Designing a minibinder for a SnoaL-like domain

A tryptophan sits on a helix at this site, with isoleucine and leucine side chains nearby and polar loops around them. The target is a SnoaL-like domain-containing protein from Pseudomonadota, and the binder is a 64-residue miniprotein with three helices.

Target sequence: MNPPHHFPTPEDAERAFYDALSAGDTDALMAIWAEDEDVVCVHPTGVQLMGSDPIRESWRSIFASARLRVTPEPVAHWQGMLLSIHHLVETLFVGDDPAPHGPLHVTHVYSRGAHGWRLVSRHASAAGEQAETAEPAASHTLH

Starting binder sequence: SAERRERLEALLMLLELIGPPPPEEARRIMRAVAKEQKLDPDERAEFDPLVDEKIEEMRRRRAR

Co-folded model of the target and the binder:
């Protein structure tokens, strides 16, 4: 069994990412990011966090707000020898409230190093509040 | 207090992760966070308008 901080496949790193989110475990989450200073996390509002320290502080703060449950759904991916790009849709739940939030459209970029795969970039965007994203099928049937 | 400030900052950062929610969704998020952090009524009264202001700011950012 692979240790949590050694990720032989990008899917192993992805699974660890969502396990850490569900656990609210900042240290486990940061172990998934690559150790160099080129890592980036963009939150849906456009806040861009560059480097491990701002990323850690942002997630620590999020986890302090409430417990989160995040359900990822893979929708597409591309994998080369040294890079893996994953497109996901995330649904979020806050505390024990059963109402879902999101969906978030997420791109993760993993890079293969000497010691396994690590997350180098996360970019999340909201579907937004606009009806055109939420009702494309309705538009096709109603128009 | 420092603890109250930290709780507010955590809530505002959660809103950055979720994006600007519609009003009904924002109320649900605030209720869930208030329960998780055990906010008293004075904290709720202080936080509610700040959350509304932050959500409006986030909407303006996306609209520009």
């Amino acid at each position: 069994m692979n240790p949590p901080h050694h990720f032989p496949t990008p899917e192993d790193a992805e699974r660890a990412f969502y396990d850490a989110l569900s656990a609210g475990d900042t240290d486990a989450l940061m172990a998934i990011w690559a150790e160099d200073e080129d890592v980036v996390c963009v939150h849906p509002t456009g806040v861009q966090l560059m480097g491990s320290d701002p990323i850690r502080e942002s997630w620590r703060s999020i986890f302090a707000s409430a417990r989160l449950r995040v359900t990822p759904e893979p929708v597409a991916h591309w994998q080369g020898m040294l890079l893996s790009i994953h497109h996901l849709v995330e649904t979020l739940f806050v505390g024990d409230d059963p109402a879902p939030h999101g969906p978030l459209h997420v791109t993760h970029v993993y890079s293969r190093g000497a010691h396994g795969w690590r997350l180098v970039s996360r970019h999340a965007s909201a579907a937004g509040e606009q009806a055109e994203t939420a009702e494309p099928a309705a538009s096709h049937t109603l128009h | 207090s420092a603890e109250r400030r930290e709780r507010l900052e955590a809530l505002l950062m959660l809103l950055e992760l979720i994006g600007p929610p519609p009003p009904e969704e924002a109320r649900r998020i605030m209720r869930a966070v208030a329960k998780e952090q055990k906010l008293d009524p004075d904290e709720r009264a202080e936080f509610d308008p700040l959350v509304d202001e932050k959500i409006e700011e986030m909407r303006r950012r996306r609209a520009r």

All structures and effects here are computed, not measured, and come from comparing predicted interfaces. Each substitution is made in the working design, meaning the best binder so far.

1. Is Met58→Gln expected to be affinity-enhancing or affinity-reducing? It is expected to be strongly reducing. Met58, on the binder's third helix, rests against target Thr45, and with glutamine there is no reliably predicted complex. A polar amide may cover the threonine's methyl group less well than methionine does.

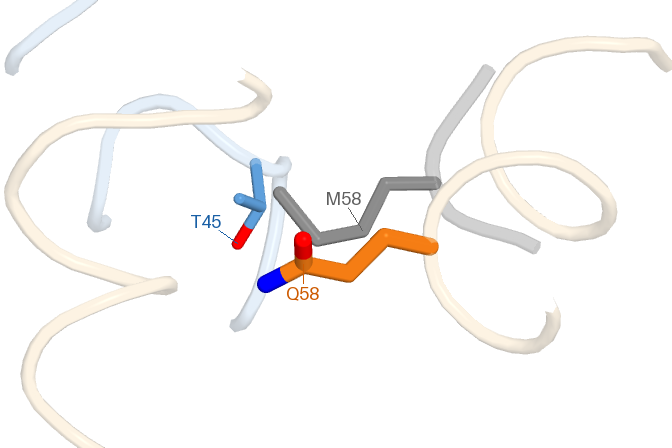
Met58→Gln beside target Thr45, with the old side chain gray, the new one orange and target residues blue. Dashes in these pictures mark polar contacts in a single prediction; the description keeps to bonds found in a majority of the models.

2. Does Leu14→Ile cost us anything in predicted binding? Yes, a great deal. Leu14, on the binder's first helix, lies against target Ser65 and Leu68, while the variant cannot be placed with confidence. The two side chains are equally large and both nonpolar, so isoleucine's branch near the backbone is the likely difficulty.

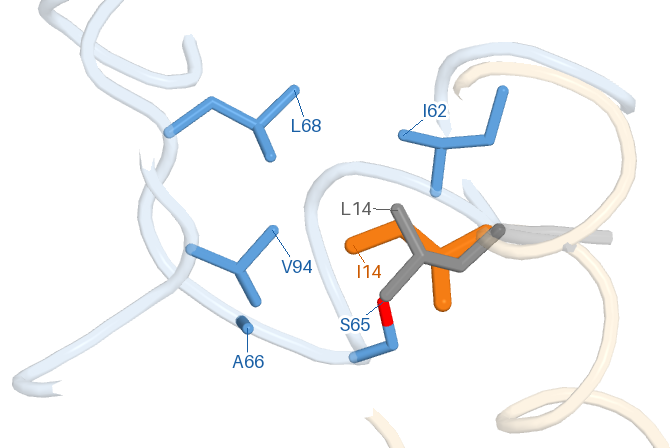
Leu14→Ile near target Ser65, Leu68 and Val94.

3. Should we expect Glu16→Gln + Leu17→Val + Met58→Arg to keep, gain or lose binding? It is likely to lose binding heavily. In the working design, Glu16 hydrogen-bonds to target Thr45 and touches Val47, Leu17 nestles among target Trp59, Ile62 and Leu92, and Met58 meets target Thr45. No dependable complex emerges for the variant. Valine may be too short for that hydrophobic patch, but the three effects cannot be separated.

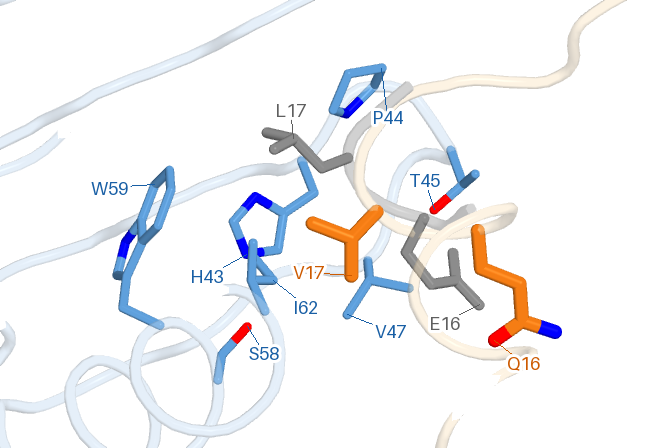
Leu17→Val and Glu16→Gln near target Thr45, Val47, Trp59 and Ile62.

4. For predicted binding, is Glu6→Ala + Ala10→Phe + Gly19→His an upgrade or a downgrade? A large downgrade. On the binder's first helix, Glu6 forms a salt bridge with target Arg60, and Ala10 fits against target Ser61, Ala64 and Ser65. Gly19, in the following loop, only grazes target Pro44 and Thr45. The variant's placement is uncertain, and crowding by phenylalanine, the removed charge or a less flexible loop could each contribute.

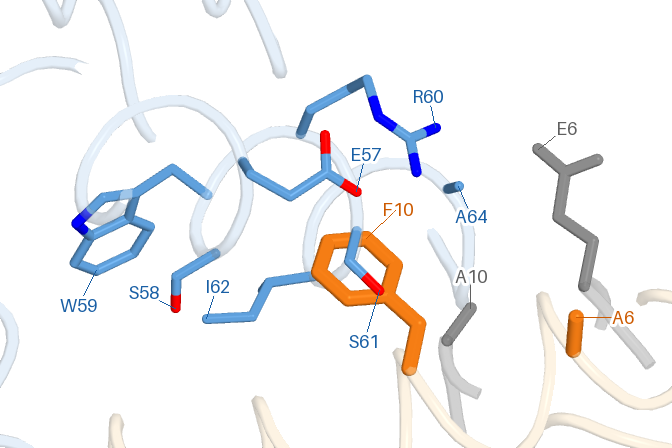
Ala10→Phe and Glu6→Ala, laid onto the earlier design's pose, near target Arg60, Ser61 and Ala64.

5. Is Leu17→Met expected to enhance or reduce affinity? It is expected to reduce it sharply. Binder Leu17 reaches from the first helix to target Trp59, Ile62 and Leu92, and methionine yields no convincing bound arrangement. Nonpolar character alone seems insufficient here, and the patch may need leucine's compact, forked shape.

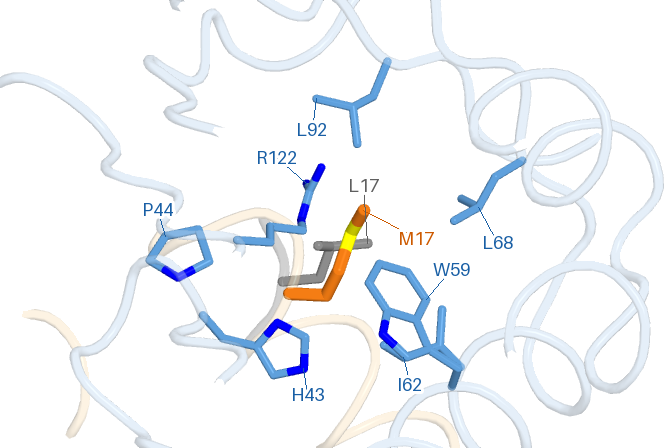
Leu17→Met among target Trp59, Ile62, Leu68 and Leu92.

6. Does Met13→Phe + Ala32→Phe + Met58→Gln cost us any modelled binding? Yes, much is lost. Binder Met13 lies along target Ser58, Ser61 and Ile62, Ala32 on the binder's second helix meets target Val94, and binder Met58 covers target Thr45. The variant has no trustworthy placement. Two new rings may crowd the interface, but Met58→Gln is damaging alone in design 1, so neither ring can be singled out.

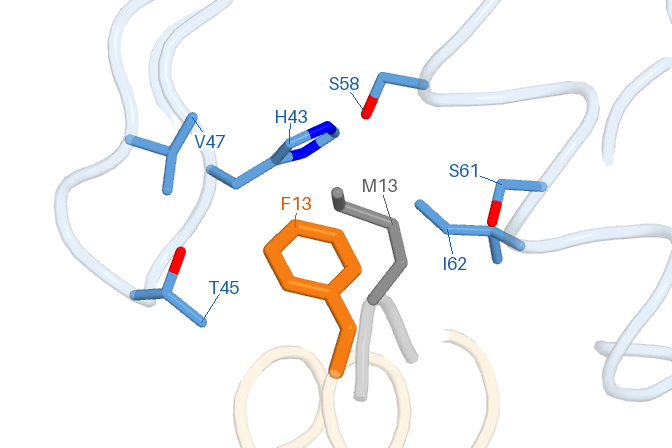
Met13→Phe near target Ser58, Ser61 and Ile62.

7. Would Met13→Gln be expected to keep, gain or lose binding? It is likely to gain binding, and it becomes the working design. Methionine at this first-helix position touches target Ser58, Ser61 and Ile62, whereas glutamine stays against Ser61 and hydrogen-bonds to Ser58. Pairing an amide with a serine hydroxyl plausibly outweighs the contacts given up, namely that with target Ile62 and that between binder Glu16 and target Val47.

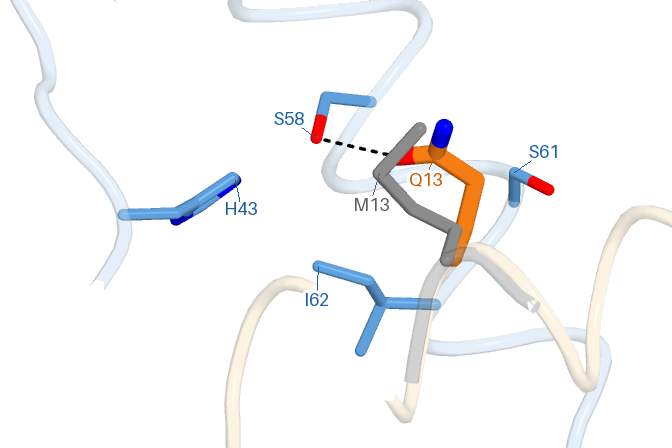
Met13→Gln near target Ser58, Ser61 and Ile62.

8. Is Gln13→Met + Glu25→Asp + Val33→Tyr an upgrade or a downgrade for computed binding? A steep downgrade. Beforehand, binder Gln13 hydrogen-bonds to target Ser58. On the binder's second helix, Glu25 hydrogen-bonds to target His101, and Val33 brushes target Ser65, Ala66 and Val94. Afterward, no clear binding mode is predicted. Restoring methionine presumably undoes the preceding gain, and aspartate's shorter reach or tyrosine's bulk may add to the loss.

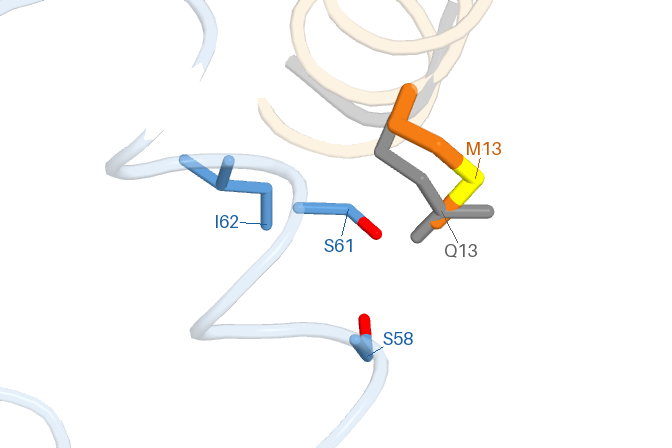
Gln13→Met near target Ser58, Ser61 and Ile62.

9. Is Ala32→Val expected to be affinity-enhancing or affinity-reducing? It is expected to be reducing. Valine keeps alanine's contact with target Val94 and also reaches Asp97. Binder Arg28 gains a salt bridge to target Asp97 and binder Pro20 meets target Thr45, but binder Glu36 loses its hydrogen bond to the backbone of target Arg67. The larger side chain may shift the second helix in a way the added contacts do not repay.

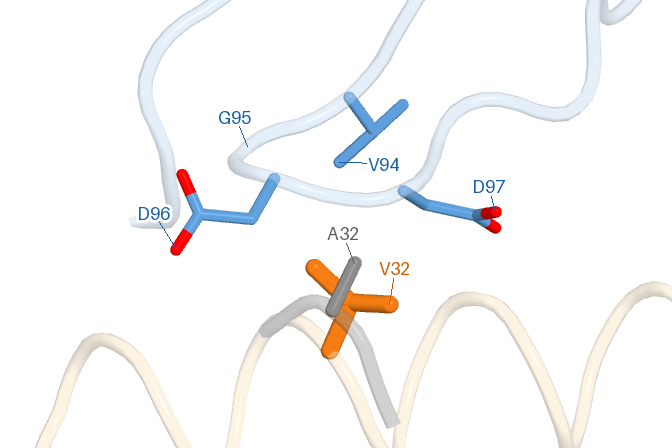
Ala32→Val beside target Val94, Gly95, Asp96 and Asp97.

10. Does Glu9→Ser + Leu14→Gln + Leu17→Ile cost us anything in predicted binding? Yes, the cost is large. Binder Glu9 only skims target Ser61, but the two leucines together cover target Trp59, Ile62, Ser65, Leu68, Leu92 and Val94. The variant cannot be positioned reliably. Making one leucine polar and reshaping the other probably disturbs this largely hydrophobic area, though no substitution is isolated.

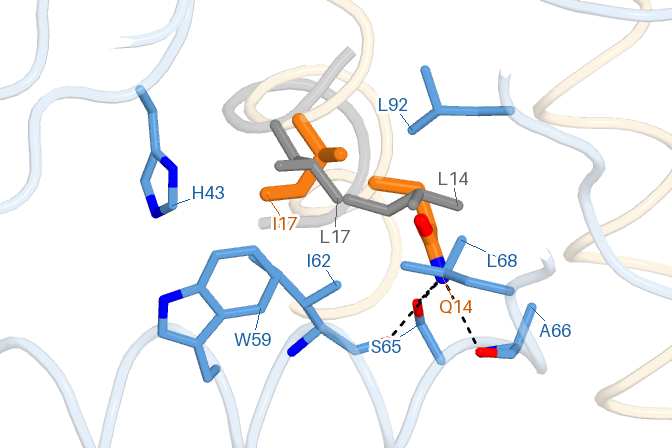
Leu17→Ile and Leu14→Gln near target Trp59, Ile62, Ser65, Leu68 and Leu92.

11. Is Glu16→Gln + Glu25→Gln + Ile29→Asn expected to keep, gain or lose binding? It is likely to lose a great deal. In the working design, Glu16 hydrogen-bonds to target Thr45, while Glu25 hydrogen-bonds to target His101 and binder Ile29 leans on the same histidine. The variant gives no credible complex. Neutral amides may accept weaker hydrogen bonds than carboxylates, and asparagine offers the ring less nonpolar surface, but their shares are unknown.

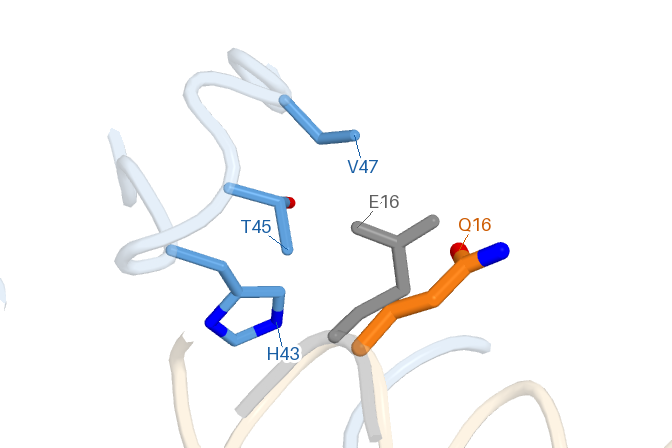
Glu16→Gln, laid onto the earlier design's pose, near target His43, Thr45 and Val47.

12. For predicted binding, is Glu6→Ala + Gln13→Ala + Met30→Gln an upgrade or a downgrade? An upgrade, and all three substitutions enter the working design. Binder Ala13 gives up the hydrogen bond to target Ser58, keeps Ser61 and adds Ile62. Binder Arg62 also gains a salt bridge with target Glu129. Binder positions 6 and 30 have no persistent target contact just before or after this change. Small, helix-favoring alanine may let the first helix seat better, but the credit belongs to the set.

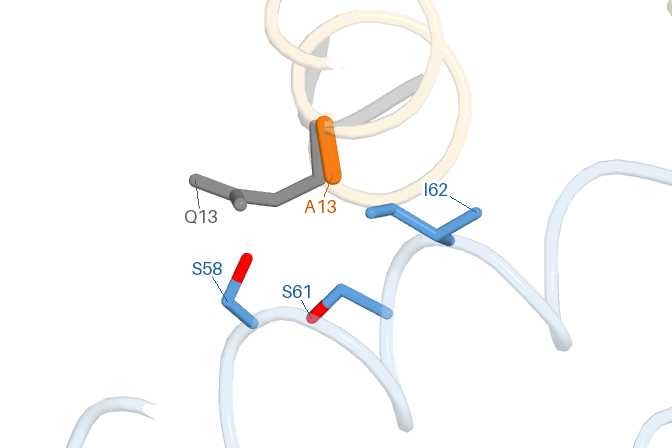
Gln13→Ala near target Ser58, Ser61 and Ile62.

13. Should Glu16→Asp enhance or reduce affinity? It is expected to reduce it. Aspartate, near the end of the first helix, retains the hydrogen bond to target Thr45 and also touches target His43. However, binder Arg61 loses a hydrogen bond and its packing against that threonine. Glutamate's extra length may allow both binder residues to engage it together.

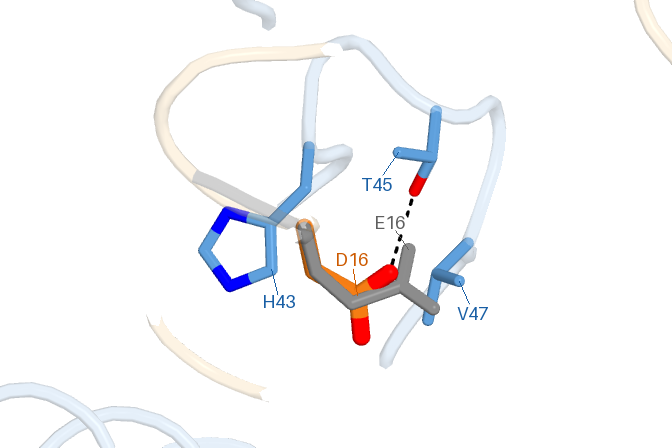
Glu16→Asp near target His43, Thr45 and Val47.

14. Does Leu11→Met + Leu14→Glu + Glu36→Asn cost us any computed binding? Yes, the loss is severe. Binder Leu11 lightly touches target Ser65, and binder Leu14 contacts target Ser65, Leu68 and Val94. Glu36, on the binder's second helix, lies against target Ala66 and Gly95 and holds target Arg67 by a salt bridge and a backbone hydrogen bond. The variant's bound position is unresolved. A charge among hydrophobic residues and the removal of the salt bridge are both plausible causes.

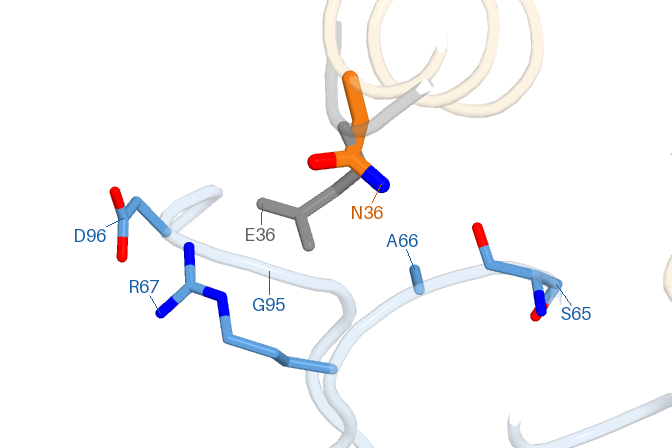
Glu36→Asn, laid onto the earlier design's pose, near target Ala66, Arg67 and Gly95.

15. Should we expect Leu14→Ile + Ala32→Val + Arg59→Lys to keep, gain or lose binding? It is likely to lose binding. Isoleucine keeps target Ser65 and Leu68 but misses Val94. Valine touches target Val94 and Asp97, as alanine now does, and binder position 59 makes no lasting contact either way. Binder Leu17 gains target Leu68, but binder Ala10 leaves target Ala64 and Ser65, and binder Arg61 loses a hydrogen bond to target Thr45. The isoleucine and valine, each unfavorable alone in earlier designs, may shift how the helices sit.

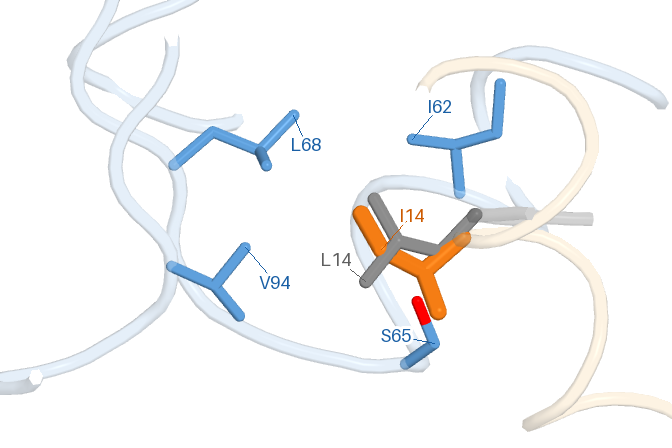
Leu14→Ile near target Ile62, Ser65, Leu68 and Val94.

16. For modelled binding, is Gln37→Asn an upgrade or a downgrade? A downgrade. Both amides reach from the second helix to hydrogen-bond with the backbone of target Ser65, and binder Pro20 gains a contact with target Thr45. The contacts do not explain this loss.

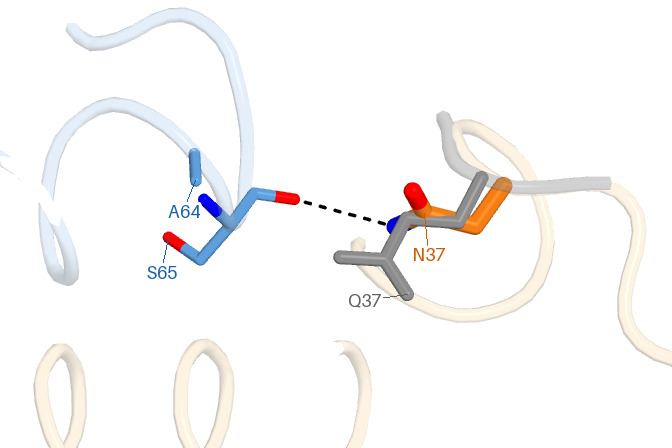
Gln37→Asn beside target Ala64 and Ser65.

17. Is Ile18→Val expected to be affinity-enhancing or affinity-reducing? It is expected to be strongly reducing. Isoleucine, at the end of the first helix, rests on target His101, whereas valine meets target Leu92. Binder Leu17 loses target Leu92, binder Arg28 loses target Ala99, and binder Arg62 no longer packs against target Glu129. Removing a single carbon appears to disturb the fit across all three helices.

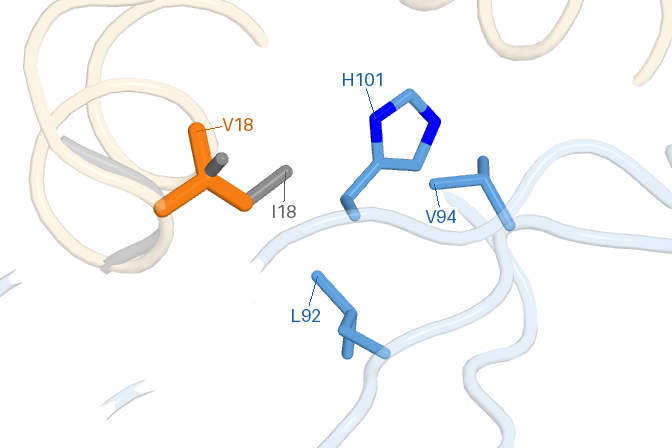
Ile18→Val near target Leu92, Val94 and His101.

The best binder overall is design 12, which differs from the start by Glu6→Ala + Met13→Ala + Met30→Gln. It is predicted to bind far better than the starting design, and its interface is modelled with confidence.

Final binder sequence: SAERRARLEALLALLELIGPPPPEEARRIQRAVAKEQKLDPDERAEFDPLVDEKIEEMRRRRAR

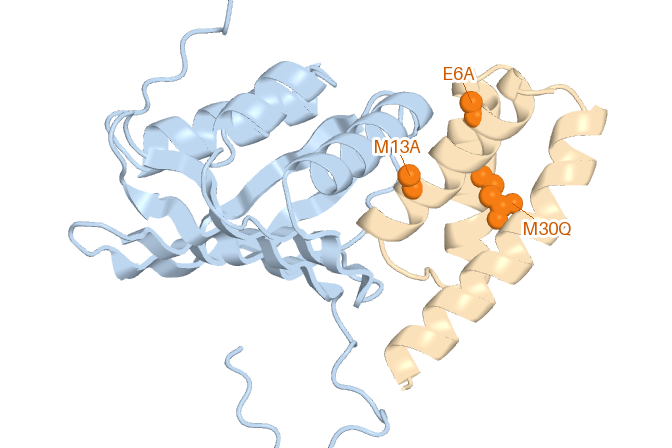
The whole final complex, with the target pale blue, the binder pale orange and the side chains that differ from the start as orange spheres.

The predictions favor a precisely shaped hydrophobic center on the binder's first helix. Leu14 faces target Leu68 and Val94, Leu17 faces target Trp59, Ile62 and Leu92, and Ile18 faces target His101. At binder position 13, glutamine is preferred to methionine, and alanine belongs to the best combination. Alanine is also favored over valine at binder position 32, while the case for keeping binder Ala10 small rests on a combined design.

Around this center, the predictions favor long side chains. Binder Glu16, nonpolar Met58 and Arg61 surround target Thr45, and binder Gln37 reaches the backbone of target Ser65. The best model also pairs binder Glu25 and Ile29 with target His101, binder Glu36 with target Arg67, and binder Arg28 and Arg62 with target Asp97 and Glu129, respectively, though these pairings are not tested singly. In the binder, the predictions argue against reshaping Leu14 or Leu17, shortening Glu16, Ile18 or Gln37, and making position 14 or 58 polar, however conservative a substitution may look.